# Stepwise changes to a minibinder against a Lachnospiraceae AMP-binding enzyme

The target was an AMP-binding enzyme from Lachnospiraceae.

Target sequence: MLRAHNYNEKYYVYIVDRKKDMINRGGEKIWCTDIEDEIQRIPGVKEVAVAGIPDAVYGEVAAAVVVAHPGTRLSREQIQDELKDRVARYKIPQKILFVDEIPKTPGLKVDKKHIRTMFGG

Starting minibinder: MMTLYERMLAVITAMNDALDELDEDNPEHRAKRAAIREARRRLNRVARRQQEIEQREARRRGRRQ

Folding the sequences together gives this model.
Amino acid sequence: MLRAHNYNEKYYVYIVDRKKDMINRGGEKIWCTDIEDEIQRIPGVKEVAVAGIPDAVYGEVAAAVVVAHPGTRLSREQIQDELKDRVARYKIPQKILFVDEIPKTPGLKVDKKHIRTMFGG
Amino acid sequence: MMTLYERMLAVITAMNDALDELDEDNPEHRAKRAAIREARRRLNRVARRQQEIEQREARRRGRRQ
Repeated sequence: MLRAHNYNEKYYVYIVDRKKDMINRGGEKIWCTDIEDEIQRIPGVKEVAVAGIPDAVYGEVAAAVVVAHPGTRLSREQIQDELKDRVARYKIPQKILFVDEIPKTPGLKVDKKHIRTMFGG
Repeated sequence: MMTLYERMLAVITAMNDALDELDEDNPEHRAKRAAIREARRRLNRVARRQQEIEQREARRRGRRQ
């Protein structure tokens, strides 16, 4: 059981979590963590979460909620521009909301269900 | 006192504010928007590097207590 906390179980948990955080955009696979990592690197981003949300054309598309560093103002277009050089075009979230805090579950994990409802789902 | 990184973030913020005043659908504004976006892209690269420098310097100060 506690092998789950060693490198072997840590690796297994990481793989499972990445599959749970996959977005299927019209047959194109998008890993949420890859997009989250690139957005996190943008100057002024304090915290980010990416989730799949329903889309009438693609079935599912990437959406992001972003917390900016205090005193910093970011824009959706800025985030999209910064990503153009770092990820394939289909991975760039077209829907981005700026929030004061990322929704969390009682277990203090990112609440992807709540995030989905923020975009009208 | 603001660090150099924080000063760069303030400039980026001002660029975003200026871009909000310029309408992408207005042809006279498009050239201004393009110039500001290119400058912002360049500043973001420098700011990202500057953040790394300041984080490394902060870690060094913490180790020298």

All structures and binding outcomes described here were computed rather than measured.

## Step 1: p.Asp20Asn/p.Arg40Gln/p.Arg41Phe/p.Ala47Ile

The combination p.Asp20Asn/p.Arg40Gln/p.Arg41Phe/p.Ala47Ile was predicted to diminish binding severely. In the starting binder, Asp20 on helix 1 formed a salt bridge with target Arg73. On helix 2, Arg40 paired with target Glu77 and Asp81 and lay against Gln78, Ala47 rested on target Pro43, and Arg41 only grazed the target.

The variant could not be placed reliably on the target. Neutral amides cannot replace salt bridges, which was a plausible cause, although no single change could be blamed. The starting design remained the incumbent, the best design so far and the basis for the next step.

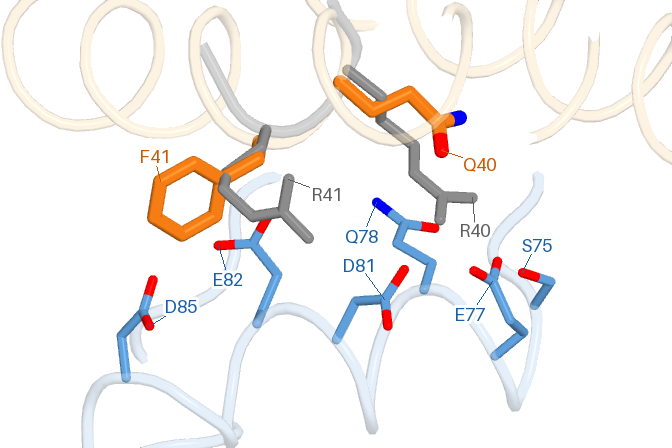
Binder changes p.Arg40Gln/p.Arg41Phe laid onto the earlier pose, with old side chains in gray, new ones in orange and target residues, including Glu77, Asp81 and Glu82, in blue. Only one of the repeated predictions is pictured each time, with dashes for its possible hydrogen bonds; the text goes by what most predictions agree on, which may be fewer bonds.

## Step 2: p.Asp17Lys

On its own, p.Asp17Lys was expected to reduce affinity. Binder Asp17, about a helical turn from Asp20, had also formed a salt bridge with target Arg73. Lysine reversed the charge and probably turned attraction into repulsion, though there was no dependable model of the complex to confirm this. Asp17 was retained.

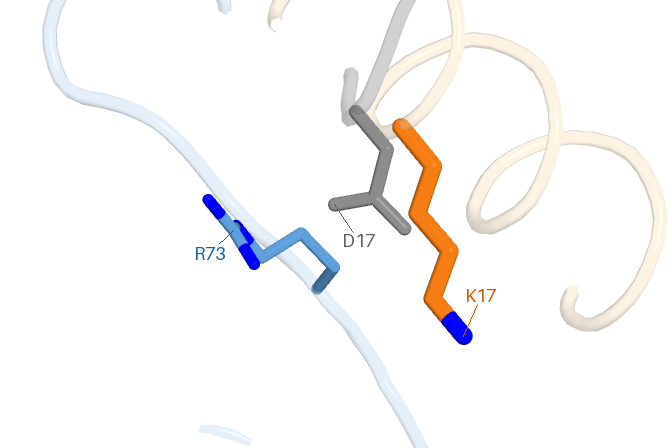
Binder change p.Asp17Lys beside target Arg73.

## Step 3: p.Tyr5Phe

The conservative change p.Tyr5Phe was predicted to be damaging. Near the start of helix 1, binder Tyr5 had leaned on target Pro43 and hydrogen-bonded to the backbone of Gly44. Phenylalanine keeps the ring but lacks the hydroxyl. The variant's binding mode was uncertain, but the result suggested that this target loop called for a polar contact as well as packing. The incumbent stood.

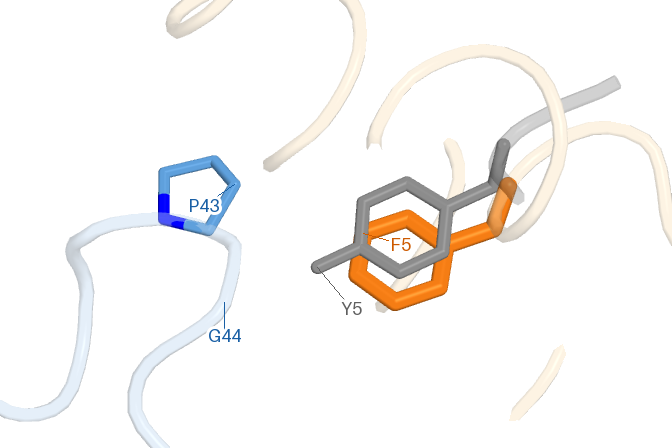
Binder change p.Tyr5Phe next to target Pro43 and Gly44.

## Step 4: p.Arg48Phe

Introducing p.Arg48Phe was predicted to boost binding. On helix 2, binder Arg48 had pressed against target Arg41, bringing its positive charge close to both that residue and target Arg86. Phenylalanine preserved the contact with target Arg41 without the charge. Aromatic rings sit well against arginine, so the gain probably came from relieving repulsion while keeping the packing.

Elsewhere, the binder's own Arg41 gained a salt bridge to target Asp81, while binder Arg37 lost its packing against target Glu77. The variant became the incumbent.

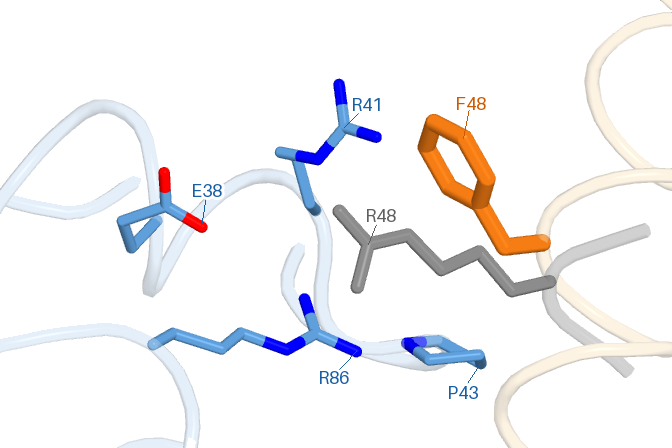
Binder change p.Arg48Phe among target Glu38, Arg41, Pro43 and Arg86.

## Step 5: p.Ala10Leu/p.Asn44Ser

Together, p.Ala10Leu/p.Asn44Ser were expected to enhance affinity. Binder Ala10 had made no lasting contact, and the larger leucine only brushed target Gly71. On helix 2, Ser44 kept the asparagine's contact with target Pro43 and its hydrogen bond to Glu82, but no longer packed against that glutamate. Binder Asn16 also settled against target Gln78.

A smaller polar residue may have fitted position 44 more easily, but the contacts did not reveal which change mattered. Both were carried forward.

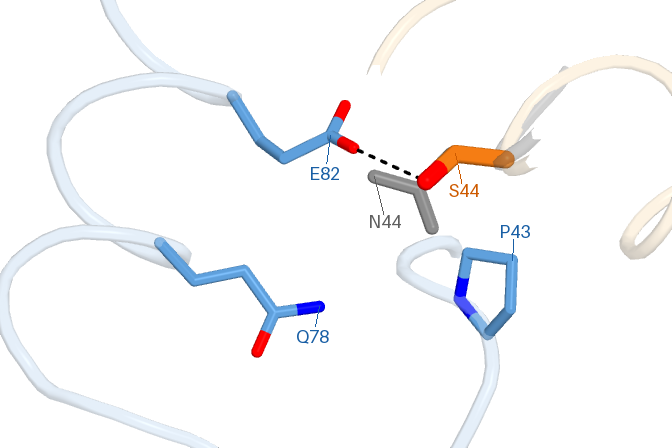
Binder change p.Asn44Ser with target Pro43, Gln78 and Glu82.

## Step 6: p.Asn16Glu/p.Leu19Tyr

The pair p.Asn16Glu/p.Leu19Tyr was predicted to be highly damaging. Binder Asn16 had tied helix 1 to the target through hydrogen bonds with Gln78 and Arg73, including the latter's backbone. Binder Leu19 had scarcely reached target Glu77.

No convincing complex emerged. Glutamate is longer than asparagine and lacks its side-chain hydrogen-bond donor, so it may have disrupted this network, although the bulky tyrosine could also have interfered. Neither change was kept.

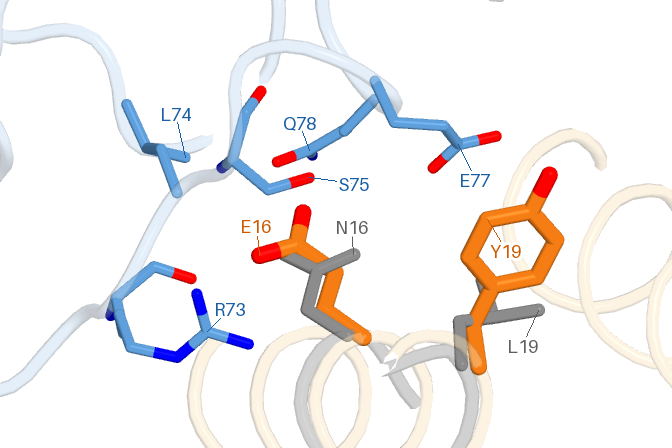
Binder changes p.Asn16Glu/p.Leu19Tyr overlaid on the earlier pose, near target Arg73, Glu77 and Gln78.

## Step 7: p.Arg41Leu/p.Leu43Phe/p.Val46Ile/p.Gly62Arg

As a set, p.Arg41Leu/p.Leu43Phe/p.Val46Ile/p.Gly62Arg was predicted to be advantageous. Of these helix 2 positions, only 41 touched the target consistently, before or after. There, leucine exchanged the arginine's salt bridge with target Asp81 for packing against Asp81 and Glu82. Even acidic side chains offer carbon atoms on which a nonpolar neighbor can rest.

Binder Arg33 also gained a salt bridge to target Glu77, and packing returned between binder Arg37 and target Glu77 and between binder Tyr5 and target Pro43. Leu41 was the most direct candidate for the gain, but the other changes could have acted through the binder's fold. All four entered the incumbent.

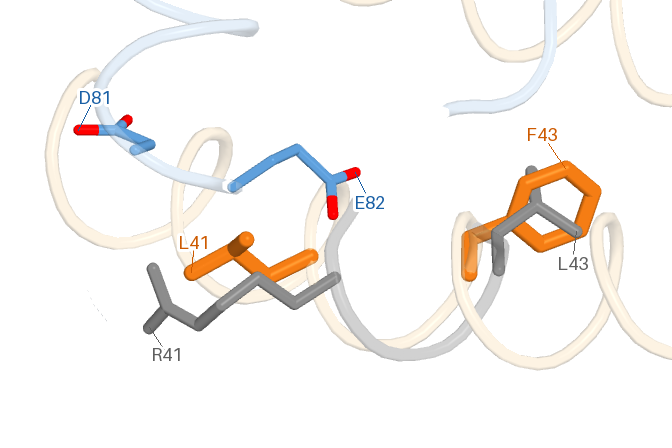
Binder changes p.Arg41Leu/p.Leu43Phe, shown with target Asp81 and Glu82.

## Step 8: p.Thr13Asp/p.Ser44Arg

Combining p.Thr13Asp/p.Ser44Arg was expected to reduce affinity sharply. Binder Thr13 had nestled against target Arg73 and hydrogen-bonded to its backbone, while binder Ser44 had contacted target Pro43 and Glu82.

The variant's position on the target was unresolved. Each new residue might seem to complement a nearby charge, but aspartate lacks threonine's hydroxyl and methyl groups, and arginine may have been too large for the serine's space. The incumbent was unchanged.

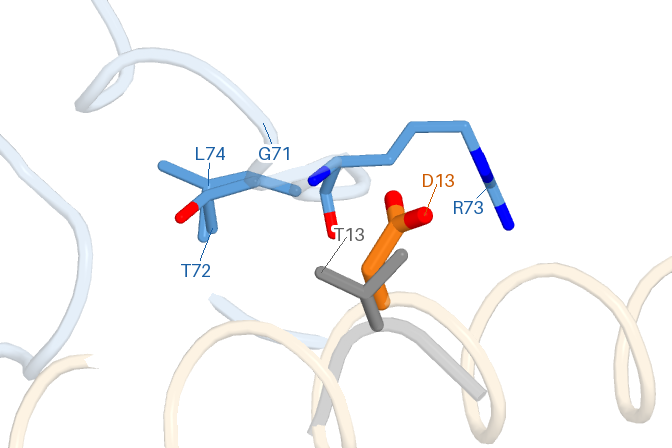
Binder change p.Thr13Asp superimposed on the earlier pose, alongside target Gly71, Thr72, Arg73 and Leu74.

## Step 9: p.Leu41Val

The single change p.Leu41Val was predicted to diminish binding greatly. Binder Leu41 had spanned target Asp81 and Glu82, whereas valine reached only Asp81. A new hydrogen bond from binder Arg40 to target Ser75 evidently did not compensate.

Valine is shorter and less favorable in a helix, and both properties may have contributed, since the lost contact alone hardly explained so large an effect. Leucine stayed.

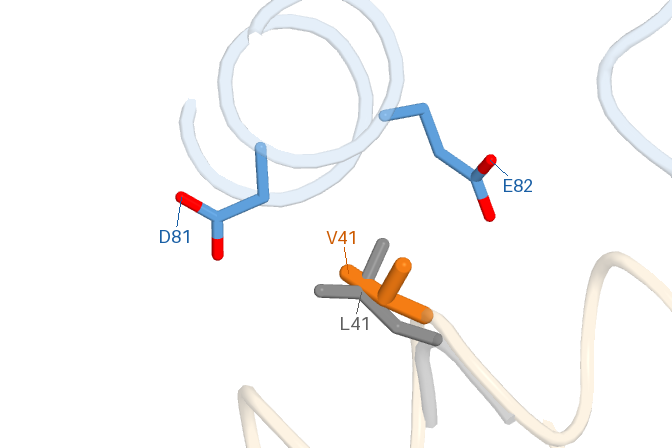
Binder change p.Leu41Val opposite target Asp81 and Glu82.

## Step 10: p.Tyr5Thr/p.Leu9Phe/p.Ile12Leu/p.Arg40Met

The changes p.Tyr5Thr/p.Leu9Phe/p.Ile12Leu/p.Arg40Met were predicted to be severely damaging. In the incumbent, binder Tyr5 and Leu9 covered target Pro43 and Gly44, with Leu9 also reaching target His69. Binder Ile12 lightly touched target Pro43 and Gln78.

Without a trustworthy model, the causes could only be inferred. Threonine was probably too short to stand in for tyrosine, phenylalanine may have crowded the target loops, and methionine could not form binder Arg40's salt bridges. The set was discarded.

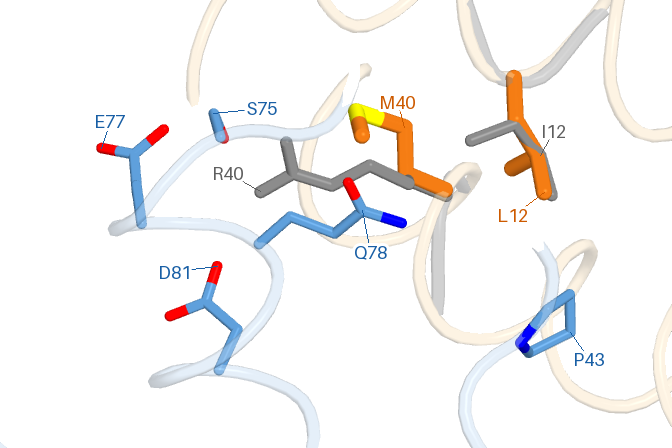
Binder changes p.Ile12Leu/p.Arg40Met laid onto the earlier pose, with target Pro43, Glu77, Gln78 and Asp81.

## Step 11: p.Leu9Met/p.Thr13Glu/p.Arg45Tyr/p.Phe48Tyr

Affinity was expected to be much reduced by p.Leu9Met/p.Thr13Glu/p.Arg45Tyr/p.Phe48Tyr. Binder Leu9 and Thr13 had engaged the target loops. By this stage, binder Arg45 formed a salt bridge with target Asp85, despite lying near Arg86, and binder Phe48 contacted target Arg41 and Pro43.

The new contacts could not be established. Losing the hydroxyl at position 13 or the charge at 45 could have been costly, and the milder changes at 9 and 48 could not be judged separately. None was adopted.

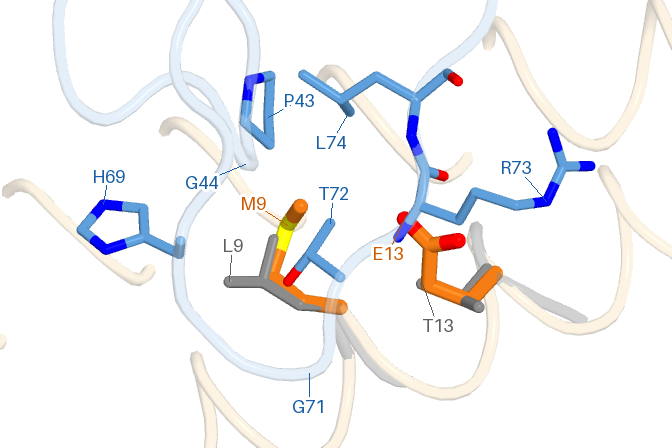
Binder changes p.Leu9Met/p.Thr13Glu overlaid on the earlier pose, near target Pro43, Gly44, His69 and Arg73.

## Step 12: p.Arg40Glu

Reversing a charge with p.Arg40Glu was predicted to diminish binding drastically. Binder Arg40 had paired with Glu77 and Asp81, a turn apart on a target helix. No reliable arrangement was found for the variant, but in the old one glutamate would have faced those acids and probably been repelled. The incumbent kept its arginine.

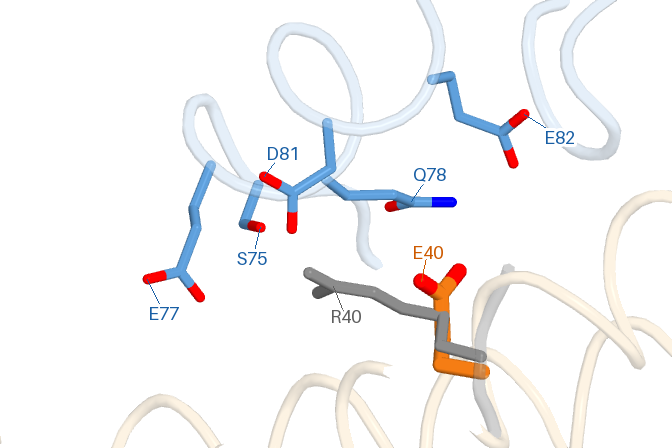
Binder change p.Arg40Glu placed on the earlier pose, facing target Glu77, Gln78 and Asp81.

## Step 13: p.Lys32Arg

The exchange p.Lys32Arg was predicted to be tolerated, with binding about the same. Neither side chain at this helix 2 position made a persistent target contact, and the positive charge was conserved. The salt bridge between binder Arg45 and target Asp85 disappeared, which suggested that it contributed little. With no clear gain, the change was not carried forward.

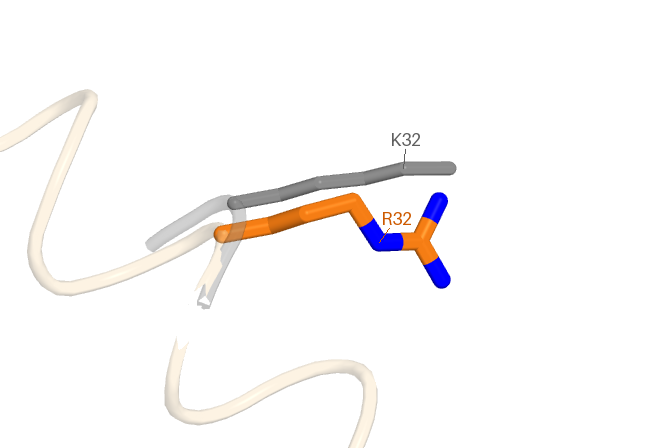
Binder change p.Lys32Arg, with no target residue near enough to be drawn.

## Step 14: p.Asn16Glu/p.Arg40Ile/p.Ser44Glu/p.Ala58Arg

Taken together, p.Asn16Glu/p.Arg40Ile/p.Ser44Glu/p.Ala58Arg were expected to reduce affinity greatly. Binder Ala58 had no stable target contact, but Asn16, Arg40 and Ser44 all made polar ones.

The complex could not be modelled with confidence. Likely liabilities included the loss of the amide at position 16, the loss of positive charge at 40, and an acid at 44 where serine had hydrogen-bonded to target Glu82. The incumbent held.

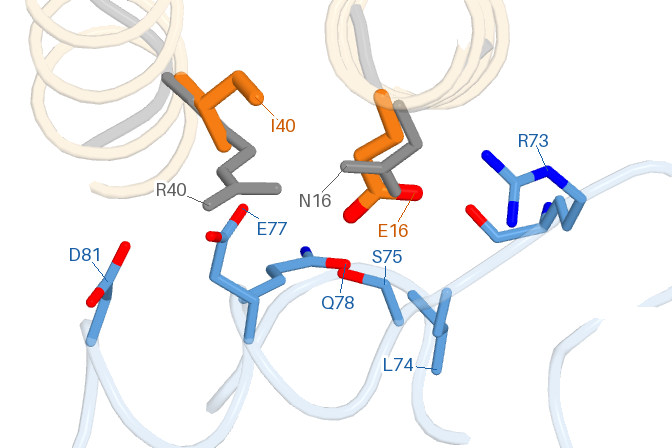
Binder changes p.Asn16Glu/p.Arg40Ile superimposed on the earlier pose, with target Arg73, Glu77, Gln78 and Asp81.

## Step 15: p.Asn16Leu/p.Arg33Ala/p.Arg37Lys/p.Arg45Ala

The set p.Asn16Leu/p.Arg33Ala/p.Arg37Lys/p.Arg45Ala was predicted to be very damaging. These binder arginines had lined up along the target's acidic helix: Arg33 with target Glu77, Arg37 with target Glu77 and Asp81, and Arg45 with target Asp85.

The alanines removed charges, lysine kept its charge with less scope for hydrogen bonding, and leucine had no polar group to replace the amide of binder Asn16. The losses may have added up, but no credible structure was available to show how. The variant was set aside.

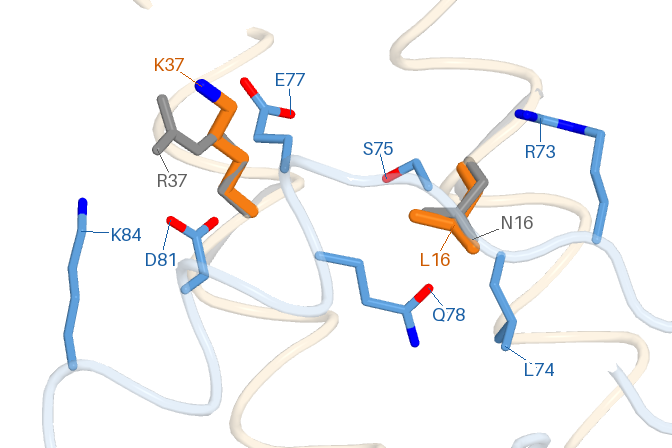
Binder changes p.Asn16Leu/p.Arg37Lys laid onto the earlier pose, near target Arg73, Glu77, Gln78, Asp81 and Lys84.

## Step 16: p.Arg40Gln

Tried alone, p.Arg40Gln was predicted to diminish binding steeply. Glutamine can form hydrogen bonds, but it lacks the charge and reach with which binder Arg40 had engaged target Glu77 and Asp81, and the variant had no well-defined placement.

This step isolated one change from step 1. Read alongside step 12, it suggested that losing the arginine was costly even without introducing repulsion. Arg40 was retained.

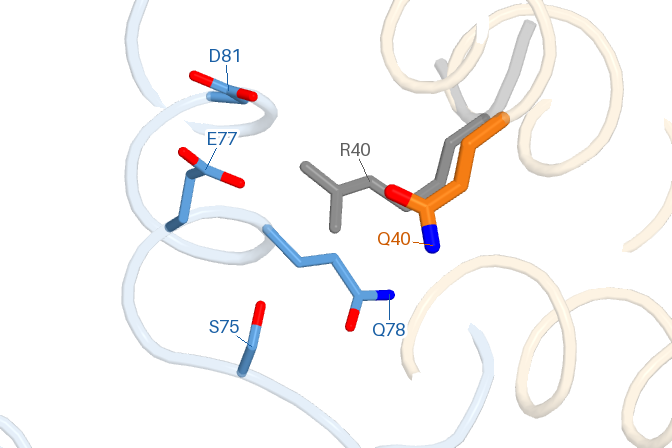
Binder change p.Arg40Gln overlaid on the earlier pose, beside target Ser75, Glu77, Gln78 and Asp81.

## Step 17: p.Arg42Gly/p.Ile53Leu

The pair p.Arg42Gly/p.Ile53Leu was expected to leave affinity essentially unchanged. Neither helix 2 position engaged the target steadily in either design, which probably explained why even glycine, usually unfavorable in a helix, was accommodated. Binder Arg45 no longer lay near the like charge of target Arg86, without evident benefit. The incumbent remained.

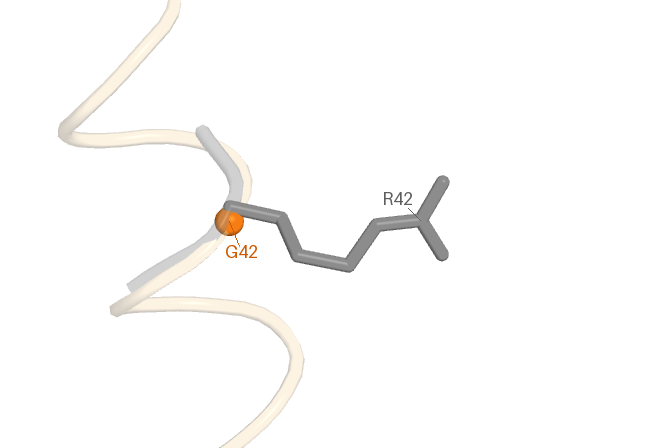
Binder change p.Arg42Gly, with no target residue close enough to appear.

## The resulting design

The best design overall arose in step 7 and carried p.Ala10Leu/p.Arg41Leu/p.Leu43Phe/p.Asn44Ser/p.Val46Ile/p.Arg48Phe/p.Gly62Arg. These changes were expected to enhance affinity greatly over the starting design, and the interface was modelled with confidence.

Final sequence: MMTLYERMLLVITAMNDALDELDEDNPEHRAKRAAIREARLRFSRIAFRQQEIEQREARRRRRRQ

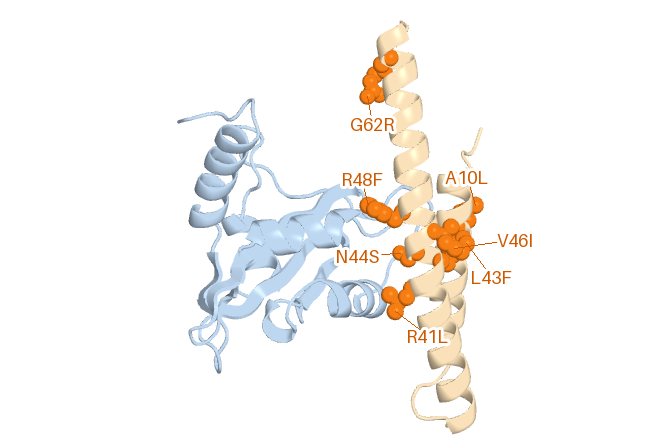
The whole final complex, with the target in pale blue, the binder in pale orange and side chains that differ from the start as orange spheres.

## What this target wants from a binder

On binder helix 1, the predictions favored a close match to the target's loops. Tyr5, including its hydroxyl, and nonpolar Leu9 covered target Pro43 and Gly44. The short, neutral hydrogen-bonders Thr13 and Asn16 engaged the backbone of target Arg73, while binder Asp17 and Asp20 complemented its charge. Of these positions, only 5 and 17 were tested singly.

On binder helix 2, they favored arginines facing target Glu77 and Asp81, most clearly Arg40, with less direct support for Arg33 and Arg37. They also preferred leucine to the shorter valine at binder position 41, and uncharged, aromatic phenylalanine at 48, opposite target Arg41. A small polar residue appeared to suit position 44, although it was only changed in combinations.

The predictions argued against positive charge at binder positions 17 and 48, against replacing Arg40, and against trimming Tyr5 or Leu41. More tentatively, they disfavored acids at 13 and 16 and long, charged side chains at 44. The changes tried at 32, 42 and 53, outside the interface, made little predicted difference.